# Mutating a minibinder against a Comamonas DNA-binding protein

The surface covered here, on a DNA-binding protein from Comamonas, is mostly exposed strand. The 94-residue minibinder lays two strands of its own alongside target strands and braces them with two helices.

Target sequence: MNLENAWYGNRQIIQSETPAANATILVGDALLDNICQRLEKELPAVAYMDQDALALLIGVAPKTLANRRAMYPERYPAPIYFGGNKKPLFPRSDILNWLAREEYQAKSIHWHRCV

Starting binder sequence: SKEEEEERKRLEKAVEEFVDELMEDLREAIEEDPSSDDKVPVLIQVEGNMALLEGLRGKPFRVTLSGAIPRSKLDETLEEWKKWFVEEILRKAQ

Modelled complex:
């Protein structure tokens, strides 16, 4: 067992305590994991979403999503096509990971600076 | 009253000491983070009730702050976060 890794891993989730208060600190990967766990509970319990469902989930028109996917395919989850079907489907796990990373990047904004 | 002023000073000291320790824990967590990225995303949630300290009054409070902390400006950013946490906790804890 690598003792340095054990100590370091625990430091990403910090509990700071006094008799009257405690704090939880989430840094980097621990914050990403926290976002993933929340989204796992919030996303619909379906194996796949079609493009209309994905567009609804992120609050854009389906045509807008289709155009963005065509223009910047690397910025969106990759579609899967079953049995020669031309209708794109997106696995739930890929949507979850994609949303988690988007929210993680967006958390660069301090609360007071956003207002 | 004199008694009320002494209680306020003890509350302020307790909050400042807690936040000082919190900022040092955060600094250590950021310095130990394996990422090479300059900006480190962070979320901090503080919960408490100062009435649990002897001789103090207060109500339950919960304060959350999130943002990305630039490693290149770590000291400056932690000082800003410290000031914010002290003010916010004192505002909500009373």
């Amino acid at each position: 067992m690598n003792l340095e890794n054990a100590w370091y891993g625990n430091r990403q989730i910090i509990q700071s305590e006094t008799p009257a208060a405690n704090a939880t600190i989430l840094v980097g990967d621990a914050l990403l994991d926290n976002i993933c766990q929340r989204l796992e509970k919030e996303l619909p319990a379906v194996a796949y979403m079609d493009q209309d469902a994905l567009a609804l989930l992120i609050g854009v028109a389906p045509k807008t999503l289709a155009n963005r996917r065509a223009m910047y395919p690397e910025r969106y989850p990759a579609p899967i096509y079953f049995g020669g079907n031309k209708k794109p489907l997106f696995p739930r796990s890929d949507i979850l990971n994609w949303l988690a990373r988007e929210e993680y990047q967006a958390k660069s904004i301090h609360w007071h600076r956003c207002v | 009253s004199k008694e009320e002023e002494e209680e306020r000073k003890r509350l302020e000291k307790a909050v400042e000491e807690f936040v000082d320790e919190l900022m040092e824990d955060l600094r250590e967590a950021i310095e130990e983070d394996p990422s090479s990225d300059d900006k480190v995303p962070v979320l901090i949630q503080v919960e408490g009730n100062m009435a649990l300290l002897e001789g103090l009054r207060g109500k339950p409070f919960r304060v959350t702050l999130s943002g990305a902390i630039p490693r290149s400006k770590l000291d400056e950013t932690l000082e800003e976060w410290k000031k914010w946490f002290v003010e916010e906790i004192l505002r909500k804890a009373q």

In the starting model, the binder's first strand (Pro41 to Glu47) paired backbone to backbone with target residues Asn22 to Gly28, a stretch rich in greasy side chains. Its second strand, through Ala68, paired with the target's Lys107 and Ser108. Helix 1 set Phe18, Leu22 and Leu26 against the target's Ala21, Ala23 and Ile25, and Glu32 formed a salt bridge with its Arg11. On helix 2, Trp84 met the target's His112.

Structures and outcomes alike are computed, not measured: each effect comes from comparing how well a structure prediction model rated the interfaces. Each candidate was built on the parent sequence, meaning the best design up to that point.

## p.Phe18Asn/p.Leu65Phe

Grafting p.Phe18Asn/p.Leu65Phe onto the parent sequence was predicted to leave its grip on the target about unchanged, so the parent stayed as it was. Phe18, on helix 1, had rested against the target's Ala21; Asn18 sat against Trp7 instead. On strand 2, Leu65 had only grazed His110 and Trp111, while Phe65 stacked up against His112. The whole pose shifted, and Ala29 and Ile30 of the binder picked up contact with the target's Val27. The new aromatic contact may have made up for the lost one, but the pair cannot be separated.

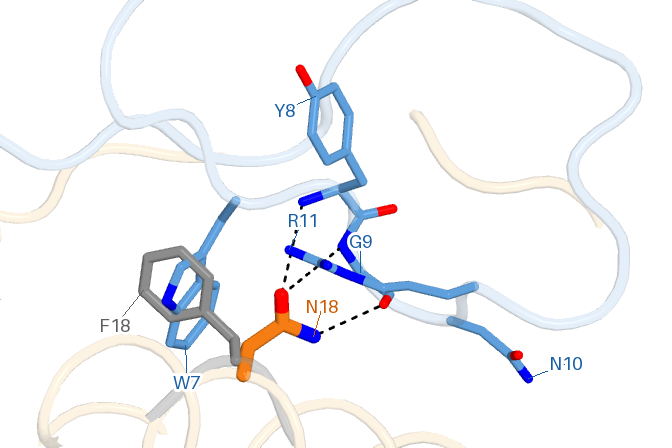
*p.Phe18Asn, with the old binder laid onto the new pose: old side chain gray, new one orange, and target residues Trp7, Tyr8, Gly9, Asn10 and Arg11 blue. Throughout, dashed lines are the polar contacts of just the one model drawn; only those that persist from model to model count as bonds in the text.*

## p.Ala68Ile

With the binder edited by p.Ala68Ile, the model expected it to bind the target less strongly, and the mutation was dropped. Ala68 lies on strand 2, where its backbone paired with the target's Lys107 and Ser108 and its small side chain touched Ser108. The variant's pose was too uncertain to read, so its contacts cannot explain the drop. A likely reason is size: isoleucine is much bulkier than alanine, at a spot where the two chains run close together.

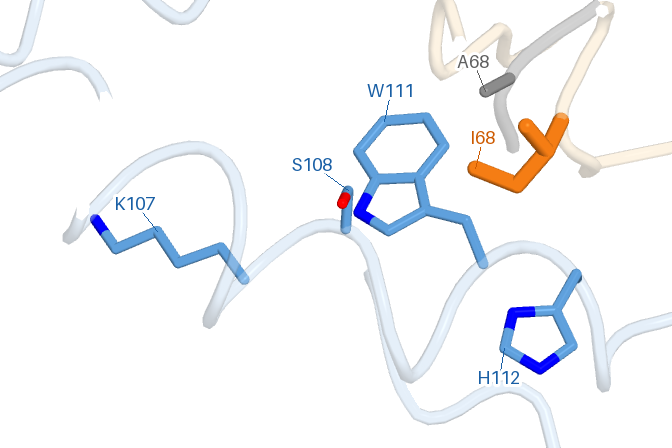
*p.Ala68Ile, with target residues Lys107, Ser108, Trp111 and His112.*

## p.Asp25Gln

With p.Asp25Gln in place, the binder was predicted to roughly match the parent sequence, which was kept. Residue 25 sits on helix 1, and both the aspartate and the glutamine made only marginal contact with the target's Ile25. Elsewhere, Ala29 and Ile30 gained contact with Val27, while the binder's Asp33 came near the target's Asp29, an unfavorable meeting of like charges. Removing the charge at 25 probably cost little because it had no firm partner in this parent.

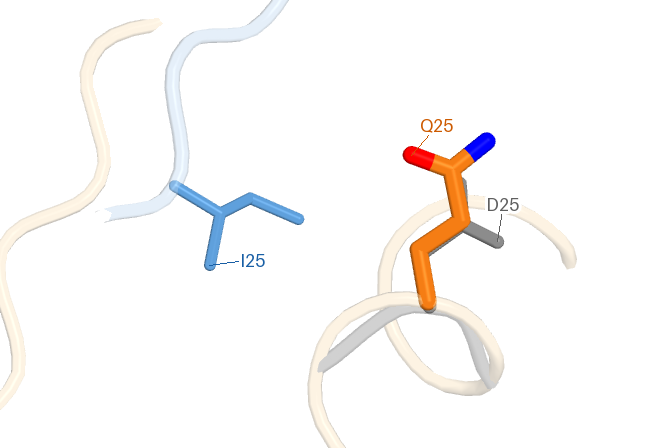
*p.Asp25Gln, with the old binder laid onto the new pose, and target residue Ile25.*

## p.Leu43Ile

Predicted affinity for the target following p.Leu43Ile, with the parent sequence as reference, decreased, and leucine was retained. Leu43 is in the middle of strand 1, its backbone paired with the target's Leu26 and its side chain lying against Leu26 and Leu31. No reliable pose came out for the variant, so the new contacts are unknown. Leucine and isoleucine are equally greasy and the same size, so the difference presumably lies in shape: isoleucine branches right beside the backbone.

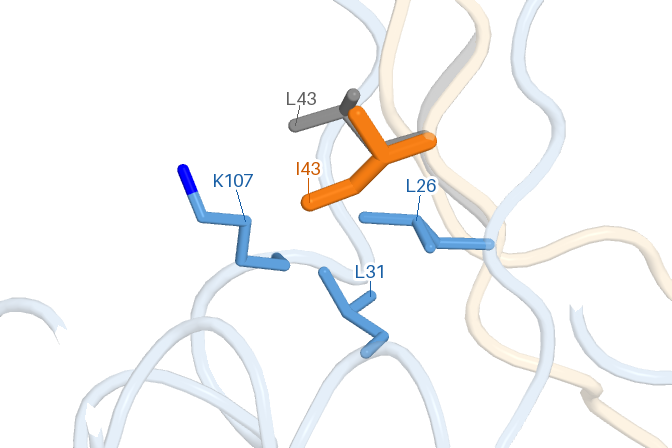
*p.Leu43Ile, with the variant laid onto the earlier design's pose, and target residues Leu26, Leu31 and Lys107.*

## p.Glu47Leu/p.Glu80Met

The p.Glu47Leu/p.Glu80Met variant's modelled binding to the target underperformed the parent sequence, and neither mutation was carried forward. Glu47, at the end of strand 1, paired through its backbone with the target's Asn22. Glu80, on helix 2, had no lasting contact with the target. The model could not place the variant with confidence. Two charges gave way to greasy side chains at once, which may have hurt, but nothing here shows which of them mattered.

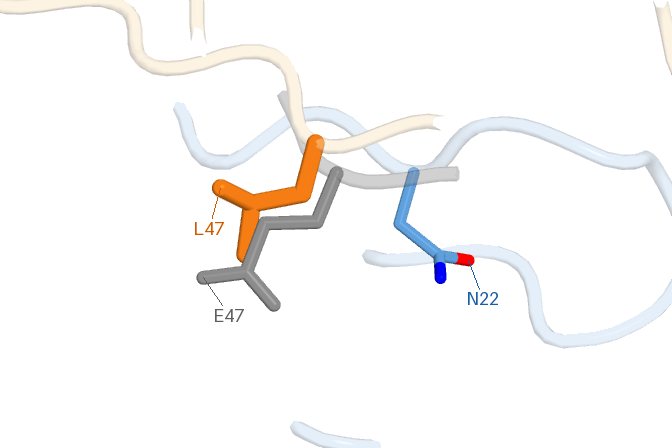
*p.Glu47Leu, with target residue Asn22.*

## p.Pro41Thr

Should the binder carry p.Pro41Thr, its affinity for the target was predicted to rise, and by a large margin. The mutation was adopted into the parent sequence. Position 41 opens strand 1. Proline's backbone bonded to the target's Gly28 and its ring touched Tyr104; threonine kept both contacts and added Ser108. The side chain of the binder's Ser66 also gained a hydrogen bond to the backbone of Lys107. In exchange, Leu43 lost contact with Leu26, and Trp84 with His112. Threonine's small, partly polar side chain plausibly suits the polar Ser108 better than proline does.

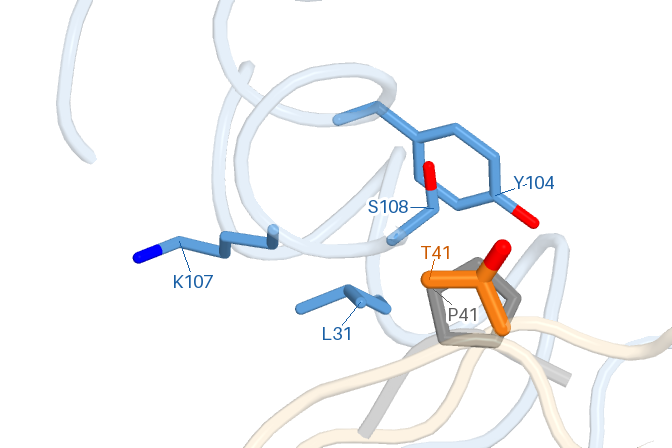
*p.Pro41Thr, with target residues Leu31, Tyr104, Lys107 and Ser108.*

## p.Ala29Arg/p.Leu52Ile

Grafting p.Ala29Arg/p.Leu52Ile onto the new parent was predicted to leave its grip on the target much the same, and the parent stood. Ala29, on helix 1, had touched the target's Trp7. Arg29 instead lay against Ile25 and hydrogen-bonded through its side chain to the backbones of Gly9 and Ile25. In the loop, Ile52 lost the contact Leu52 had made with Ala20, as did neighboring Leu53, and Leu22 came away from Ala23. The arginine's new bonds may have been offset by these losses.

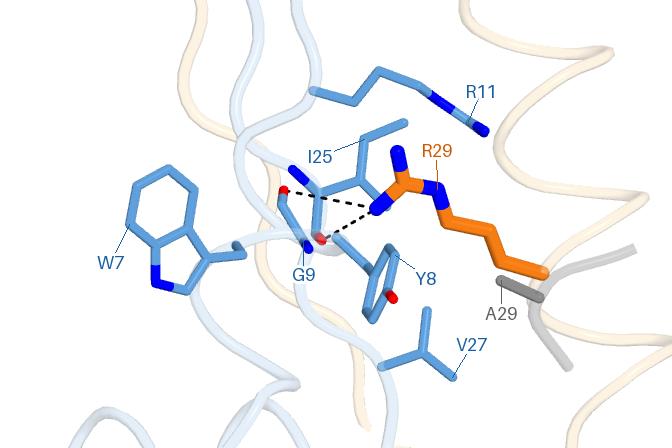
*p.Ala29Arg, with target residues Trp7, Tyr8, Gly9, Arg11, Ile25 and Val27.*

## p.Val42Asp

With the binder edited by p.Val42Asp, the model expected it to bind the target far less strongly, and the mutation was rejected. Val42, on strand 1, rested against the target's Val27, one greasy side chain on another. The pose with aspartate was not trustworthy, so no replacement contacts can be described. The likely reason is charge: an aspartate put there has to give up water for a greasy neighbor that offers it nothing in return.

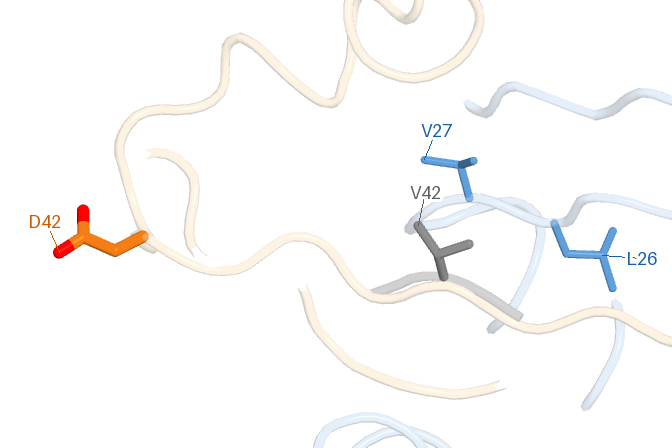
*p.Val42Asp, with the variant laid onto the earlier design's pose, and target residues Leu26 and Val27.*

## p.Arg62Glu

With p.Arg62Glu in place, the binder was predicted to outperform the parent sequence, and it became the new parent. Position 62 is at the start of strand 2, and neither the arginine nor the glutamate held a steady contact with the target. The visible changes were elsewhere: the backbone of Ser66 gained a hydrogen bond to the target's His110, and Glu80 and Trp84, on helix 2, came to rest against Trp111. Those gains fit the result, but the contacts do not show how reversing the charge at 62 produced them.

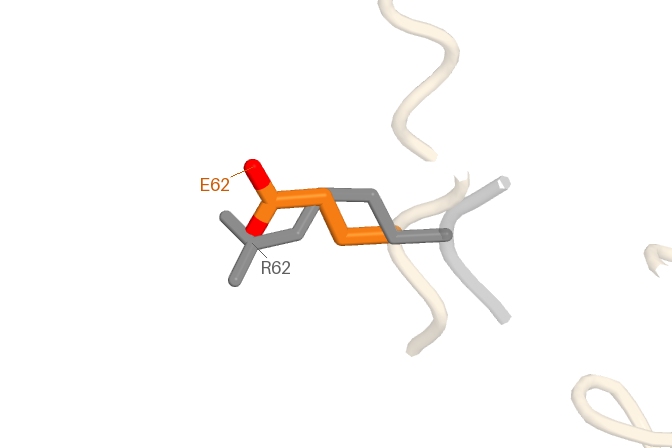
*p.Arg62Glu, old side chain gray and new one orange, with no target residue close enough to be drawn.*

## p.Glu17Asp/p.Val42Met

Predicted affinity for the target following p.Glu17Asp/p.Val42Met, with the parent sequence as reference, decreased, and the parent was kept. Residue 17, on helix 1, had no steady contact with the target before or after. Met42 still lay against the target's Val27, as Val42 had. What disappeared was further off: both of Ser66's hydrogen bonds, to Lys107 and His110, and Glu80's contact with Trp111. Methionine is longer and floppier than valine and may fit this strand less well, though the two mutations were not tested apart.

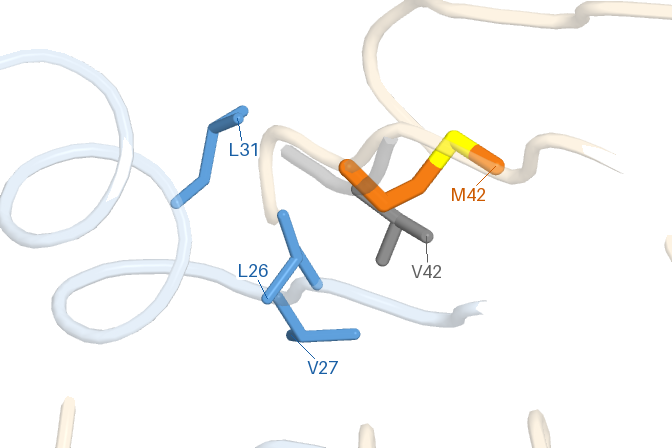
*p.Val42Met, with target residues Leu26, Val27 and Leu31.*

## p.Leu56Glu

The p.Leu56Glu variant's modelled binding to the target underperformed the parent sequence, so leucine stayed. Residue 56 is in the loop between the strands and touched nothing on the target in either form. Around it, Leu52 and Leu53 let go of the target's Ala20 and Ser66 lost its backbone bond to His110, while Ala14, Val15 and Met50 found new contacts at Thr18 and Pro19. Perhaps a charge in place of a greasy residue unsettled the binder's own loop.

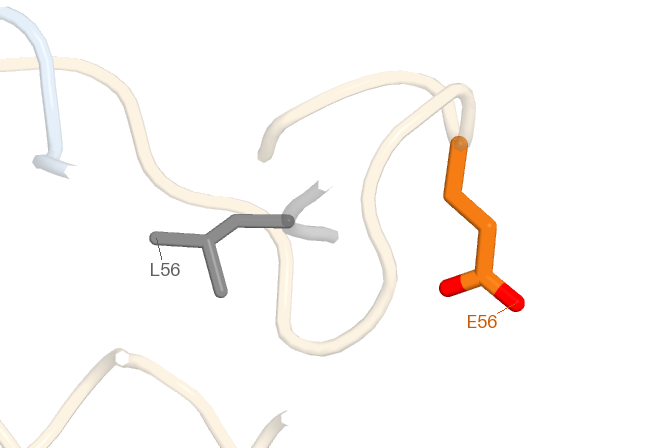
*p.Leu56Glu, with the old binder laid onto the new pose and no target residue close enough to be drawn.*

## p.Leu26Ala/p.Gly67Ser

Should the binder carry p.Leu26Ala/p.Gly67Ser, its affinity for the target was predicted to rise, and both mutations entered the parent sequence. On helix 1, Ala26 still touched the target's Ile25, as the larger leucine had. On strand 2, Ser67 kept glycine's backbone pairing with Lys107 and added a side-chain hydrogen bond to the backbone of Ile109. The pose shifted too: Thr41 gained a hydrogen bond to Ser108, and Glu62 paired through its backbone with Val115, while Leu52, Leu53 and Leu65 each lost a contact. Serine's added polar group is a plausible contributor, but the credit cannot be divided.

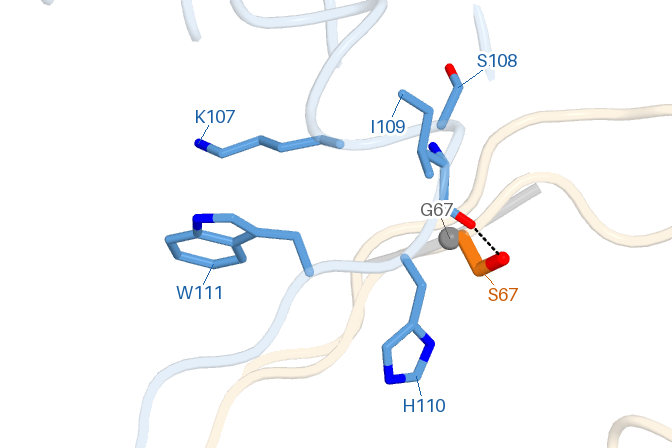
*p.Gly67Ser, with target residues Lys107, Ser108, Ile109, His110 and Trp111.*

## p.Met50Val

Grafting p.Met50Val onto the parent sequence was predicted to leave its grip on the target about the same, so methionine remained. Met50, in the loop after strand 1, had reached the target's Ile13. The shorter valine lost that contact and came only marginally near Ala20, and Glu62 no longer lay against Val115. The small effect suggests that the methionine's contact contributed little.

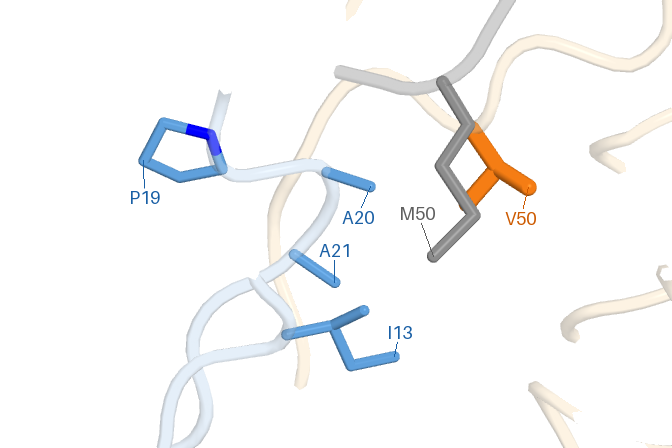
*p.Met50Val, with target residues Ile13, Pro19, Ala20 and Ala21.*

## p.Asp33Glu

With the binder edited by p.Asp33Glu, the model expected it to bind the target about as strongly, and the parent was left alone. Residue 33, in the loop after helix 1, sat against the target's Val27 in both forms. The two side chains carry the same charge and differ only slightly in length, which probably explains why so little changed.

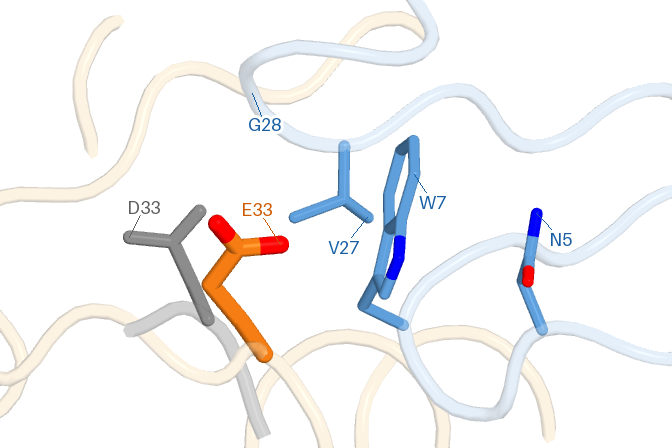
*p.Asp33Glu, with target residues Asn5, Trp7, Val27 and Gly28.*

## p.Glu62His

With p.Glu62His in place, the binder was predicted to underperform the parent sequence, and glutamate was kept. In this parent, Glu62 formed a salt bridge with the target's Arg113, paired through its backbone with Val115 and lay against that residue as well. Histidine preserved only the backbone pairing. Thr41 also swapped its hydrogen bond to Ser108 for contacts with Leu31 and Lys107. The likeliest reason is the loss of the negative charge facing Arg113.

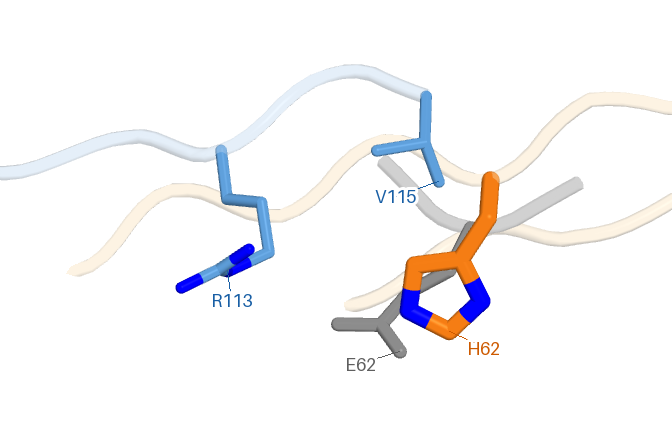
*p.Glu62His, with target residues Arg113 and Val115.*

## p.Leu43Ile, in the current parent

Predicted affinity for the target following p.Leu43Ile, with the current parent sequence as reference, decreased, and leucine stayed. This time the pose could be read. Ile43 kept everything Leu43 had: the backbone pairing with the target's Leu26 and the contacts with Leu31 and Lys107. The losses were among its neighbors, as Leu22 left Ala23, Ala26 left Ile25 and Thr41 lost its bond to Ser108. The branched shape may have nudged the surrounding residues, but the contacts at 43 itself do not explain the result.

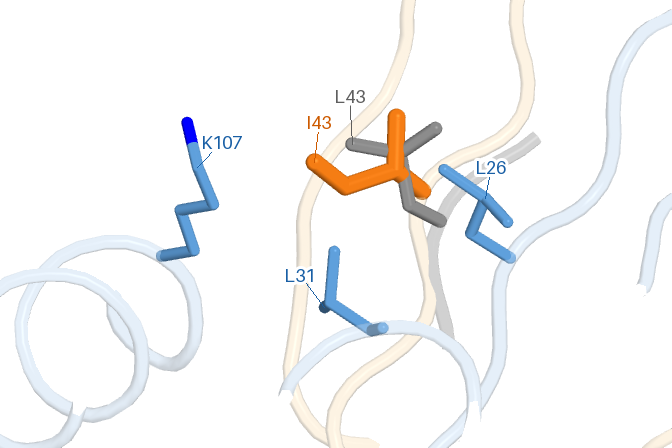
*p.Leu43Ile, with target residues Leu26, Leu31 and Lys107.*

## p.Leu43Phe/p.Glu62Tyr

The p.Leu43Phe/p.Glu62Tyr variant's modelled binding to the target underperformed the parent sequence, which was retained. Phe43 kept its backbone pairing with the target's Leu26 and lay against Leu26 and Leu31, but lost Lys107. Tyr62 lost every steady contact, including the salt bridge with Arg113. Leu22, Ala26 and Trp84 each gave up a contact as well. Losing the charge at 62 is a reasonable suspect, although the bulkier ring at 43 may share the blame.

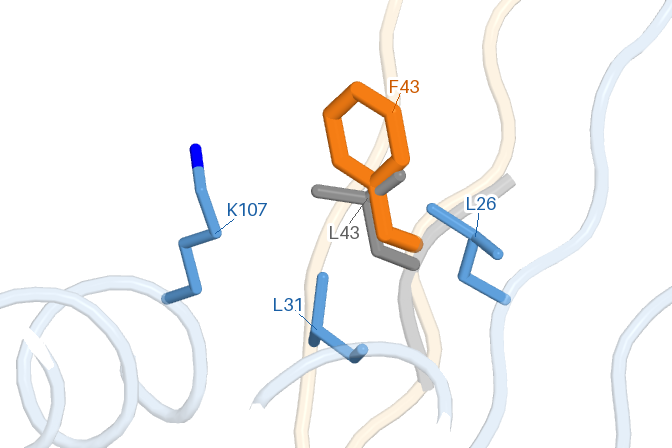
*p.Leu43Phe, with target residues Leu26, Leu31 and Lys107.*

## The best design

The parent sequence left standing carries p.Leu26Ala/p.Pro41Thr/p.Arg62Glu/p.Gly67Ser, and it was predicted to bind far better than the starting design.

Best binder sequence: SKEEEEERKRLEKAVEEFVDELMEDAREAIEEDPSSDDKVTVLIQVEGNMALLEGLRGKPFEVTLSSAIPRSKLDETLEEWKKWFVEEILRKAQ

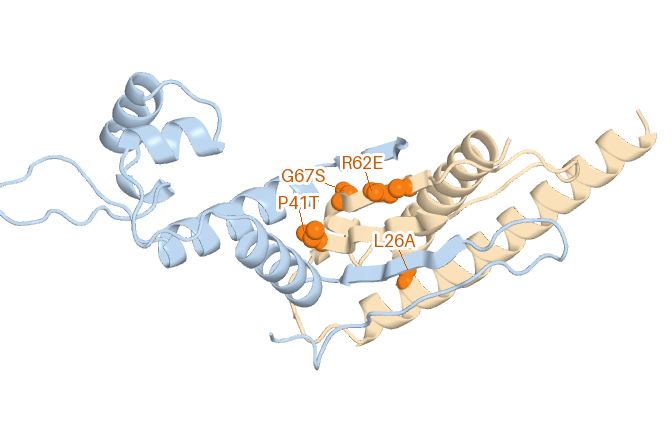
*The whole final complex, target pale blue and binder pale orange, with the side chains that differ from the start as orange spheres.*

## What this target wants from a binder

The predictions favor a binder whose two strands both pair with the target's exposed strands. On strand 1, position 42 faces Val27 and wants a compact, greasy side chain. Aspartate there was the costliest mutation seen, and methionine came out worse too, though alongside a second change. Position 43 favors leucine: isoleucine fell short in two backgrounds, and phenylalanine did so in a pair. Position 41 favors threonine over proline, near Tyr104 and Ser108.

On strand 2, position 62 favors glutamate, which in the best design faces Arg113; arginine and histidine both did worse, as did tyrosine in a pair. Position 67 tolerates serine and may gain from its bond to Ile109, while position 68 is better left as small alanine than filled with isoleucine.

Helix 1 and the loops were more forgiving. Asp25, Met50 and Asp33 each accepted the one replacement tried with little change, although Asp25 was tested before the design in which it forms a salt bridge with Arg11, so it deserves a fresh look. Away from the target, a charge at Leu56 is best avoided. Whether any of these designs truly binds remains to be tested at the bench.